# A nanobody against an acidic face of YjbR

The site on YjbR, a protein from Actinomycetes, posed a problem of mixed chemistry: its hydrophobic side chains lay among glutamates and an aspartate. Covering such a surface risks taking water from carboxylates without offering them new partners. All structures and binding outcomes here were computed from models of the complex, and none was measured.

The target sequence, possibly a single domain: MITADDVRRVAMALPRTEEKIVRDRVTFRVGRIVYIGISPDETSMGFAFPKEERPALIAAEPEKFHMPRPSDERYNWVRVWLGAIDETEMRELVEDAWRMVVPKRLHSLPGRHATP

The starting nanobody: QLQLVETGGGLVKPGGSLRLSCVVSGFNFKYLNLAWVRQAPGKELEWVSSISNWLGTTYYEDSVKGRFTISTDNAKNTLYLQMSSLKPEDTAVYYCARGWYRHYGDLSRFGHWGQGTQVTVSS

This is the structural model for those sequences.
Amino acid sequence: MITADDVRRVAMALPRTEEKIVRDRVTFRVGRIVYIGISPDETSMGFAFPKEERPALIAAEPEKFHMPRPSDERYNWVRVWLGAIDETEMRELVEDAWRMVVPKRLHSLPGRHATP
Amino acid sequence: QLQLVETGGGLVKPGGSLRLSCVVSGFNFKYLNLAWVRQAPGKELEWVSSISNWLGTTYYEDSVKGRFTISTDNAKNTLYLQMSSLKPEDTAVYYCARGWYRHYGDLSRFGHWGQGTQVTVSS
Repeated sequence: MITADDVRRVAMALPRTEEKIVRDRVTFRVGRIVYIGISPDETSMGFAFPKEERPALIAAEPEKFHMPRPSDERYNWVRVWLGAIDETEMRELVEDAWRMVVPKRLHSLPGRHATP
Repeated sequence: QLQLVETGGGLVKPGGSLRLSCVVSGFNFKYLNLAWVRQAPGKELEWVSSISNWLGTTYYEDSVKGRFTISTDNAKNTLYLQMSSLKPEDTAVYYCARGWYRHYGDLSRFGHWGQGTQVTVSS
């Protein structure tokens, strides 16, 4: 089962990532742009994801992915149940979300994109 | 609504080069997954190459690796396929299509297709 600590370990390894806790929500951001947000009960993770692709992602795996709050639907944002994914999928989602918020020149720097 | 228009097809001799273009409108181009797919006469659709524009990653079918290069120009909302060392087996109608996150070669998930552009490689 994926925990908030597992997400933190992956996110904090990515360049320019900072952790911020806002009203019991663990978030990870680059500058002012949040790309990961964990729900207060730590059951769900929001992540940056193109909103144009969101309906297809949810339709393909509705037991894993779900819509953000109505107020967040206008943003490039989607949520996943942490109990529905493993470490490999969690790492992929976190790294891809980070790629959305950093300049392309950073996409090949240390992290999952760069071969270990 | 998403629209894709291919150009750049034509007749070329074996060993030659050709660049295909696909102009995309009606969507936020920088966040698209995009692909090239081809269909030779009497054959099924064959995935050729994909790009995740927001992830900056590219993927190629084995027979075109090293000969074909997929790329994008966000300022022009244009997807390209640079083809070199062309062979008669590359003769096909080439389509650009909206691709799929993480399943980059899975044609069953692709939507929004262009009209196609003919590439003919012949002596």

Numbering runs sequentially along each chain, without an antibody scheme. Each trial altered the incumbent, the best design so far, and was judged against it.

## The CDR3 tyrosine and the CDR1 edge

Trial 1, Y101N, replaced a CDR3 tyrosine that lay against target Phe49 and Asp96 and hydrogen-bonded to the latter. The way I saw it, this was a loss for predicted binding. No reliable pose emerged; asparagine probably lacked the ring's reach and surface.

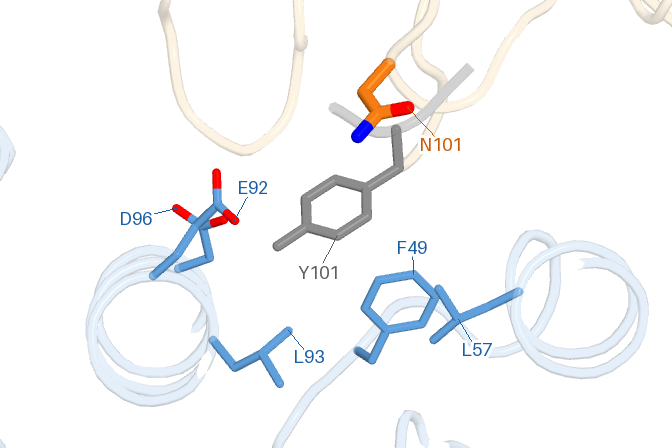
Y101N laid onto the earlier pose, with the old side chain gray, the new one orange, and target residues including Phe49 and Asp96 blue. Throughout, dashed lines are the polar contacts of just the one model drawn; some don't hold up in repeat predictions, and the text doesn't count them.

Trial 2 replaced the same tyrosine through Y101I. It seemed that isoleucine, placed in the incumbent, was unfavorable to modelled binding. The pose was again uncertain, suggesting that hydrophobicity alone could not replace a ring tipped with a hydroxyl.

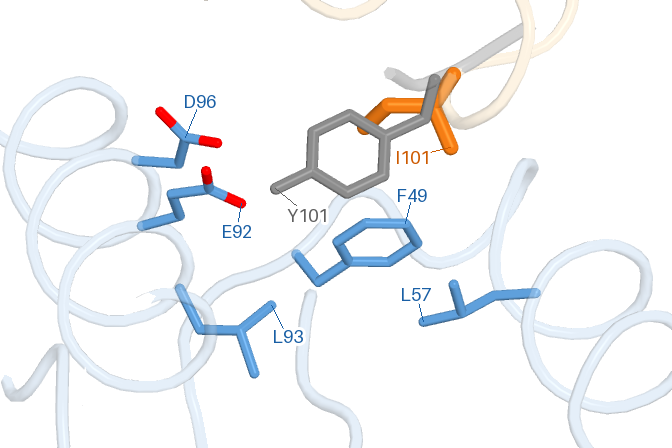
Y101I beside target Phe49, Leu93 and Asp96.

Trial 3, N28S, shortened a CDR1 residue that grazed target Glu52. With this substitution, affinity was expected to increase, and the variant became the incumbent. Serine still only grazed Glu52, but the pose shifted and binder Tyr104 met target Pro116, so the benefit may have been indirect.

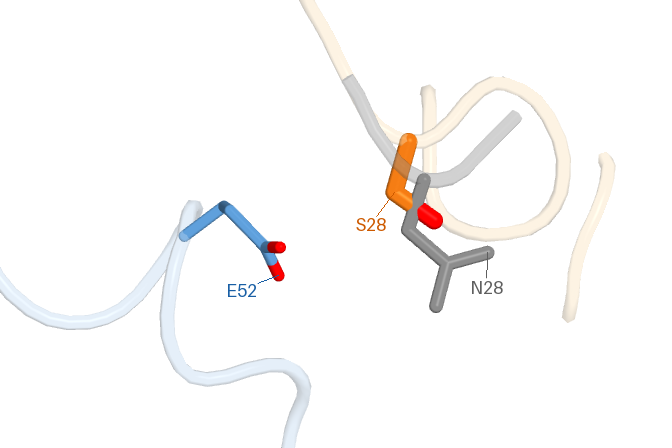
N28S beside target Glu52.

## CDR2 and the CDR3 arginines

Trial 4 made L55T+T57E in CDR2. Leu55 had rested on target Asp96 and Arg99, with a backbone hydrogen bond to His107, while Thr57 brushed target Arg112. I read the pair as a predicted loss for binding. With no dependable pose, I could not separate lost leucine packing from the added negative charge.

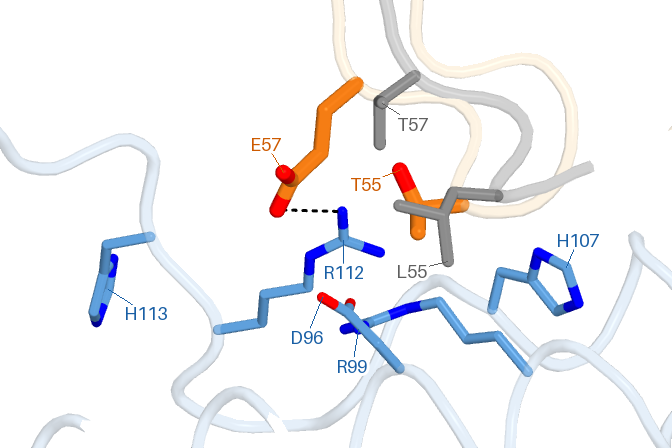
L55T+T57E with target Asp96, Arg99, His107 and Arg112.

Trial 5, R98H, replaced a CDR3 arginine that formed a salt bridge with target Glu53 and a hydrogen bond to the backbone of Glu52. This appeared strongly unfavorable to computed binding. The complex was poorly defined; histidine, shorter and mostly neutral, probably could not sustain the bridge.

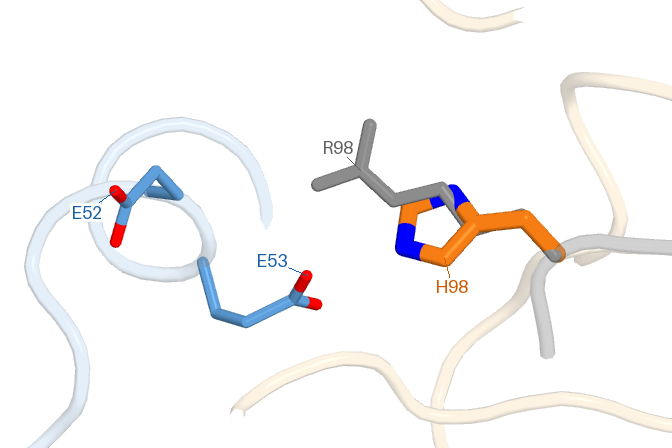
R98H laid onto the earlier pose, with target Glu52 and Glu53.

Trial 6, W54Y, changed the CDR2 tryptophan covering target Phe49, Pro50 and Met100. With tyrosine there, predicted affinity fell sharply. No convincing pose remained, and I suspected that this hydrophobic patch needed the broader indole.

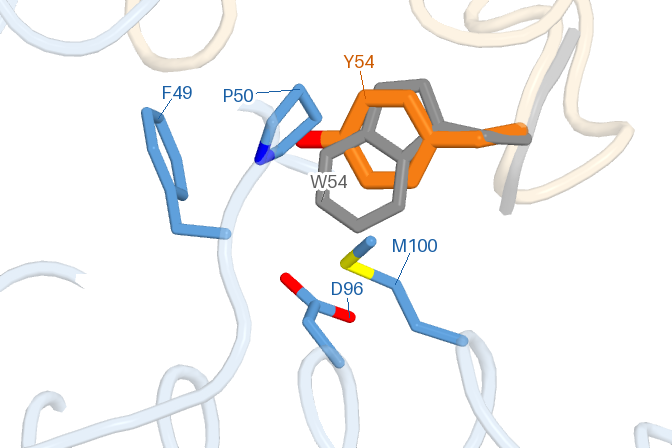
W54Y against target Phe49, Pro50 and Met100.

Trial 7, T57S, removed a methyl group from the CDR2 residue brushing target Arg112. To my eye, it was a non-event for predicted binding, and the incumbent stayed. Serine made no lasting contact, but there had apparently been little to lose.

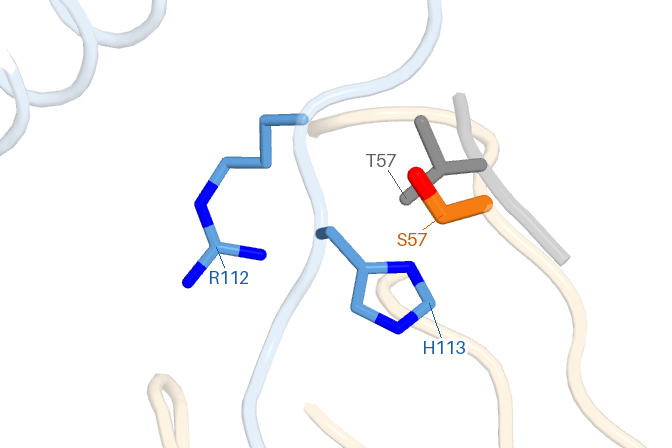
T57S near target Arg112 and His113.

Trial 8, W54F+L55K, altered both the tryptophan on the hydrophobic patch and the leucine on target Asp96 and Arg99. The pair seemed highly unfavorable to modelled binding. It gave no trustworthy pose. A smaller ring may again have covered too little, although the lysine could also have contributed.

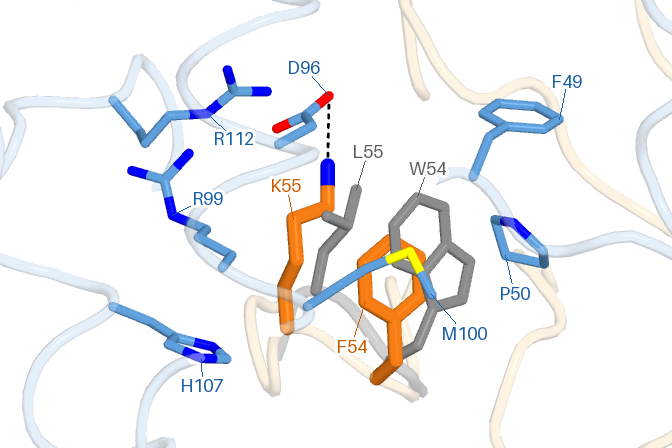
W54F+L55K with target Phe49, Pro50, Asp96, Arg99 and Met100.

Trial 9, W54Y+R102G, changed that tryptophan along with CDR3's Arg102, which formed salt bridges with target Glu61, Glu89 and Glu92. With both replaced, affinity was expected to drop steeply. The pose was unresolved, and since W54Y alone had been very costly, the glycine's share was unknown.

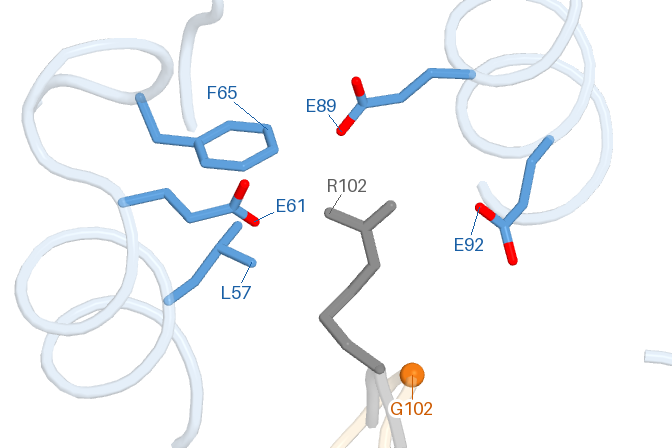
R102G laid onto the earlier pose, with target Glu61, Glu89 and Glu92.

Trial 10 was L32Y+N53Q. Leu32 in CDR1 had skimmed target Glu53, and Asn53 in CDR2 had made a backbone hydrogen bond to target Lys104. I took the result as a large predicted loss. Larger side chains may have disturbed the loops, but no reliable pose showed how.

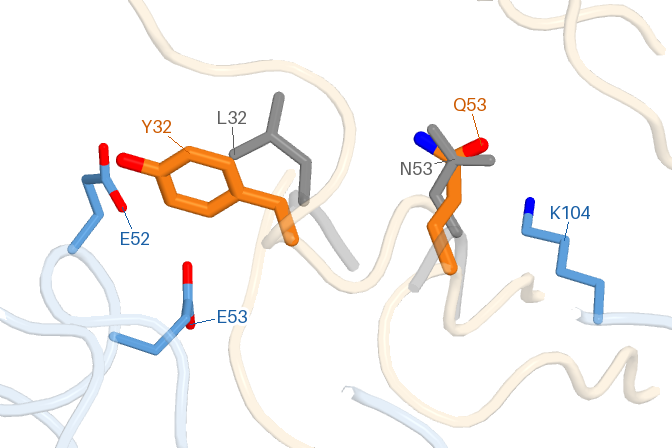
L32Y+N53Q laid onto the earlier pose, with target Glu52, Glu53 and Lys104.

Trial 11, N53W+L55R, replaced the same asparagine and the leucine lying on target Asp96 and Arg99. In the incumbent, these looked very unfavorable to computed binding. The nanobody could not be placed confidently; the indole's bulk or a positive charge beside target Arg99 might have been responsible.

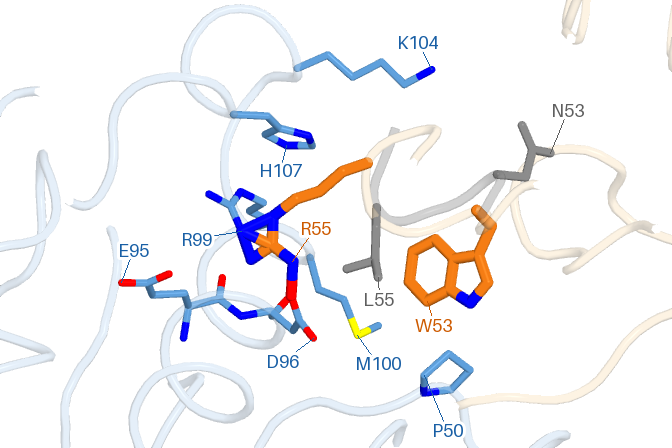
N53W+L55R with target Asp96, Arg99 and Lys104.

## Packing across the three loops

Trial 12 made W100P+G105R in CDR3. Trp100 had covered target Ala56, Leu57 and Ala60, whereas Gly105 had no regular partner. With this pair, predicted affinity increased, and both were carried forward. Neither new residue held a steady contact, but binder Tyr101 gained packing against target Leu93. Proline may have reshaped the loop, or arginine may have complemented the acidic surface from a distance.

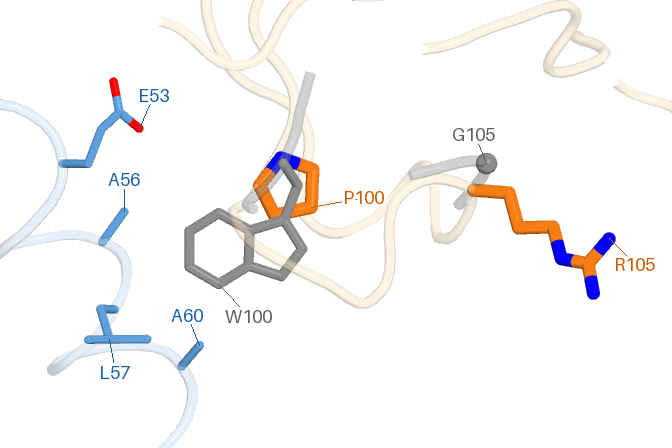
W100P+G105R with target Ala56, Leu57 and Ala60.

Trial 13, L55Y, put a ring in place of the leucine on target Asp96 and Arg99. As I saw it, this was a large loss for modelled binding. Tyrosine kept those partners, but neighboring Trp54 lost target Phe49, suggesting that the extra bulk displaced the tryptophan.

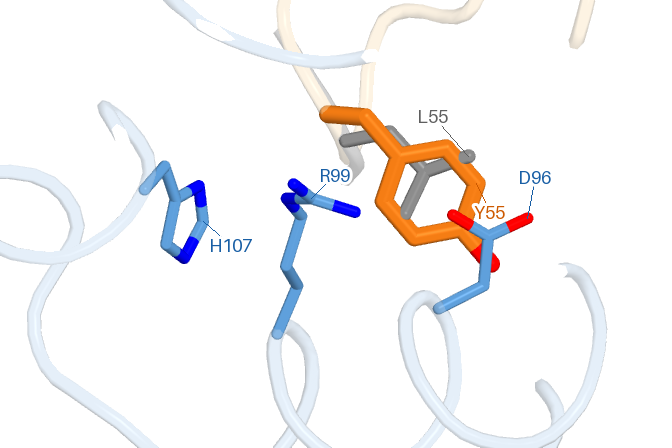
L55Y beside target Asp96, Arg99 and His107.

Trial 14, L55K+R102N, replaced that leucine and the arginine bridging target Glu61, Glu89 and Glu92. Together they seemed strongly unfavorable to predicted binding. No clear pose formed. Neutral asparagine could not make salt bridges, a plausible cost, though neither substitution was tested alone.

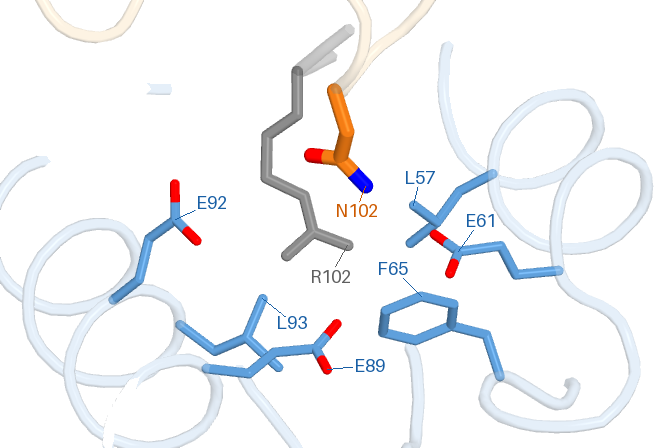
R102N laid onto the earlier pose, with target Glu61, Glu89 and Glu92.

Trial 15 made S28N+N33F in CDR1, where Ser28 by then had a backbone hydrogen bond to target Glu52 and Asn33 lightly touched target Glu53. With these changes, affinity was expected to rise, and the variant became the incumbent. The restored Asn28 only grazed Glu52, while Phe33 made a backbone hydrogen bond to Glu53.

Binder Tyr31, Trp54 and Pro100 gained packing on target Glu52, Glu53 and Ala56, respectively. Tyr101 gave up packing on target Leu93 and Asp96, and Tyr104 left target Pro116. Since serine had earlier beaten asparagine at position 28, I suspected that Phe33 reseated the loops, but it was never isolated.

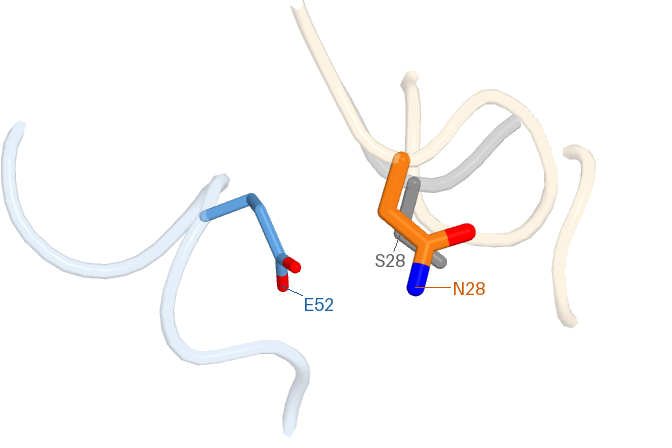
S28N beside target Glu52.

Trial 16, Y31V, shrank a CDR1 residue lying across target Pro50, Glu52 and Met100. I counted this a gain for predicted binding, and it was kept. Valine sat against target Pro50 and Glu53. Binder Asn28 gained a hydrogen bond to target Glu52, Leu55 reached target Met100, and Tyr101 regained target Leu93. In exchange, Phe33 and Trp54 lost their interactions with target Glu53, and Arg98 its bond to the target backbone. The smaller side chain perhaps let the other loops settle more comfortably.

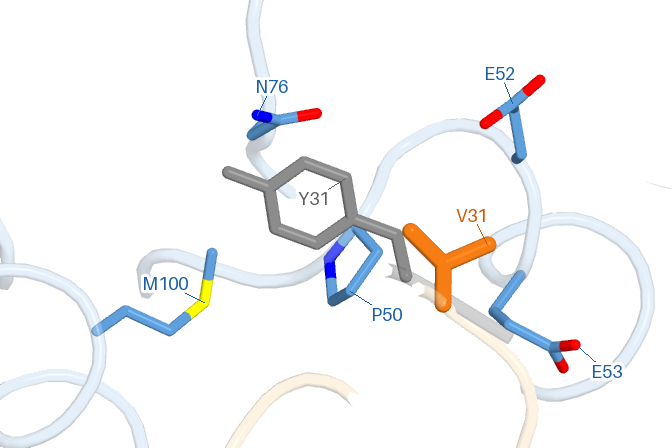
Y31V with target Pro50, Glu52, Glu53 and Met100.

## CDR3 among the carboxylates

Trial 17 was T57M+Y101E. Thr57 had brushed target Arg99 and Ala114; Tyr101 had rested on target Phe49, Leu93 and Asp96, hydrogen-bonding to the aspartate. The combination appeared highly unfavorable to computed binding. The pose was indeterminate, but exchanging the ring for a carboxylate near target Asp96 was a likely cause, consistent with the other Tyr101 replacements.

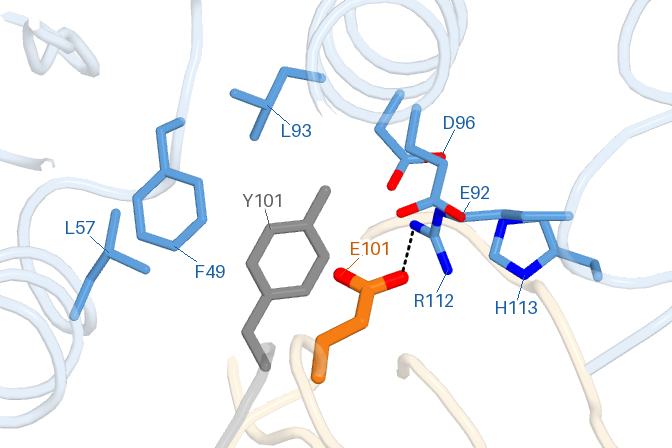
Y101E with target Phe49, Glu92, Leu93 and Asp96.

Trial 18, V31K+H103D, changed the valine on target Pro50 and Glu53 and a CDR3 histidine hydrogen-bonded to target Glu61. In this case, affinity was predicted to decrease greatly. No secure pose emerged. Aspartate may have repelled Glu61, or lysine may have fitted poorly where compact valine had sat.

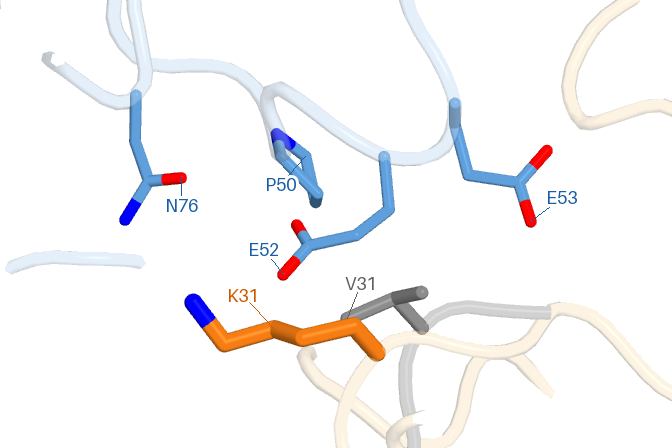
V31K near target Pro50, Glu52 and Glu53.

Trial 19 made R102S+R109A in CDR3. Arg102 had lain along target Phe65, Glu89 and Leu93, with salt bridges to Glu89 and Glu92; Arg109 had hydrogen-bonded to the backbone of target Ala60. I judged this a large loss for modelled binding. Ser102 touched target Phe65 and hydrogen-bonded to Glu61, while Ala109 scarcely reached target Ala60. Binder Val31 traded target Glu53 for Glu52, and Pro100 and Tyr101 picked up target Ala60 and Leu57, respectively. That packing apparently could not make up for the missing arginines.

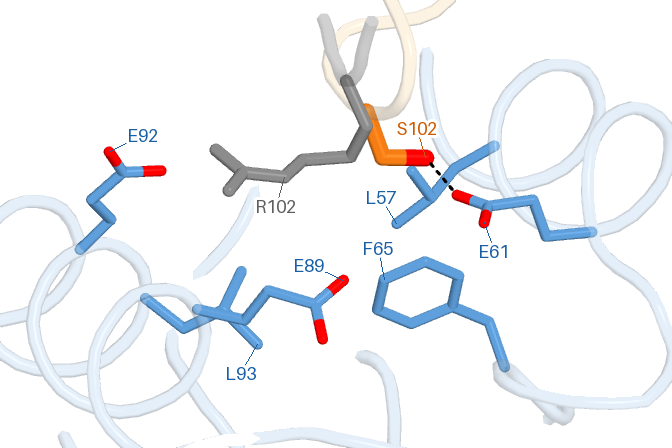
R102S with target Glu61, Phe65, Glu89 and Glu92.

## The whole interface

The best design came from trial 16 and was predicted to bind far better than the start. It carried Y31V+N33F+W100P+G105R, with position 28 back to asparagine.

Its sequence: QLQLVETGGGLVKPGGSLRLSCVVSGFNFKVLFLAWVRQAPGKELEWVSSISNWLGTTYYEDSVKGRFTISTDNAKNTLYLQMSSLKPEDTAVYYCARGPYRHYRDLSRFGHWGQGTQVTVSS

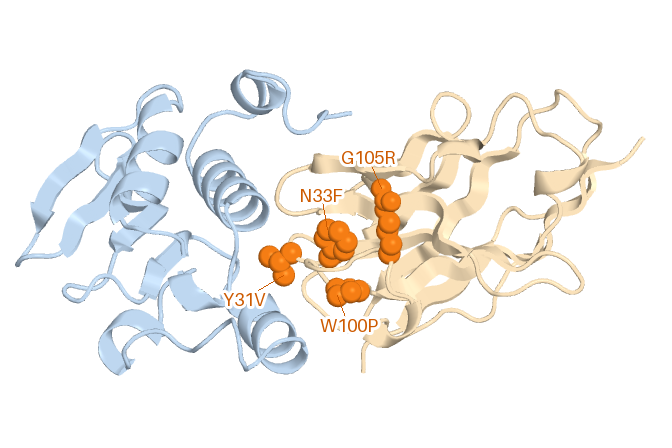
The final complex, with the target pale blue, the binder pale orange, and side chains that differ from the start as orange spheres.

The predictions favored hydrophobic cover combined with partners for the target's acids. The cover came from tryptophan at binder position 54, over target Phe49, Pro50 and Met100, with leucine beside it at 55 and compact valine at 31. Position 101 favored tyrosine, able to pack against target Phe49 and Leu93 while hydrogen-bonding to Asp96. For the acids, the models favored arginine at 98 facing target Glu53 and, on evidence from paired substitutions only, at 102 facing target Glu89 and Glu92. Binder Asn28, His103 and Arg109 added hydrogen bonds.

The predictions argued against shrinking the ring at 54, putting tyrosine at 55, removing the ring at 101 or giving up the salt-bridging arginines. Every variant that added an acid also fared worse, though each carried a second substitution. Large aromatics were not favored everywhere: the best design did without them at 31 and 100.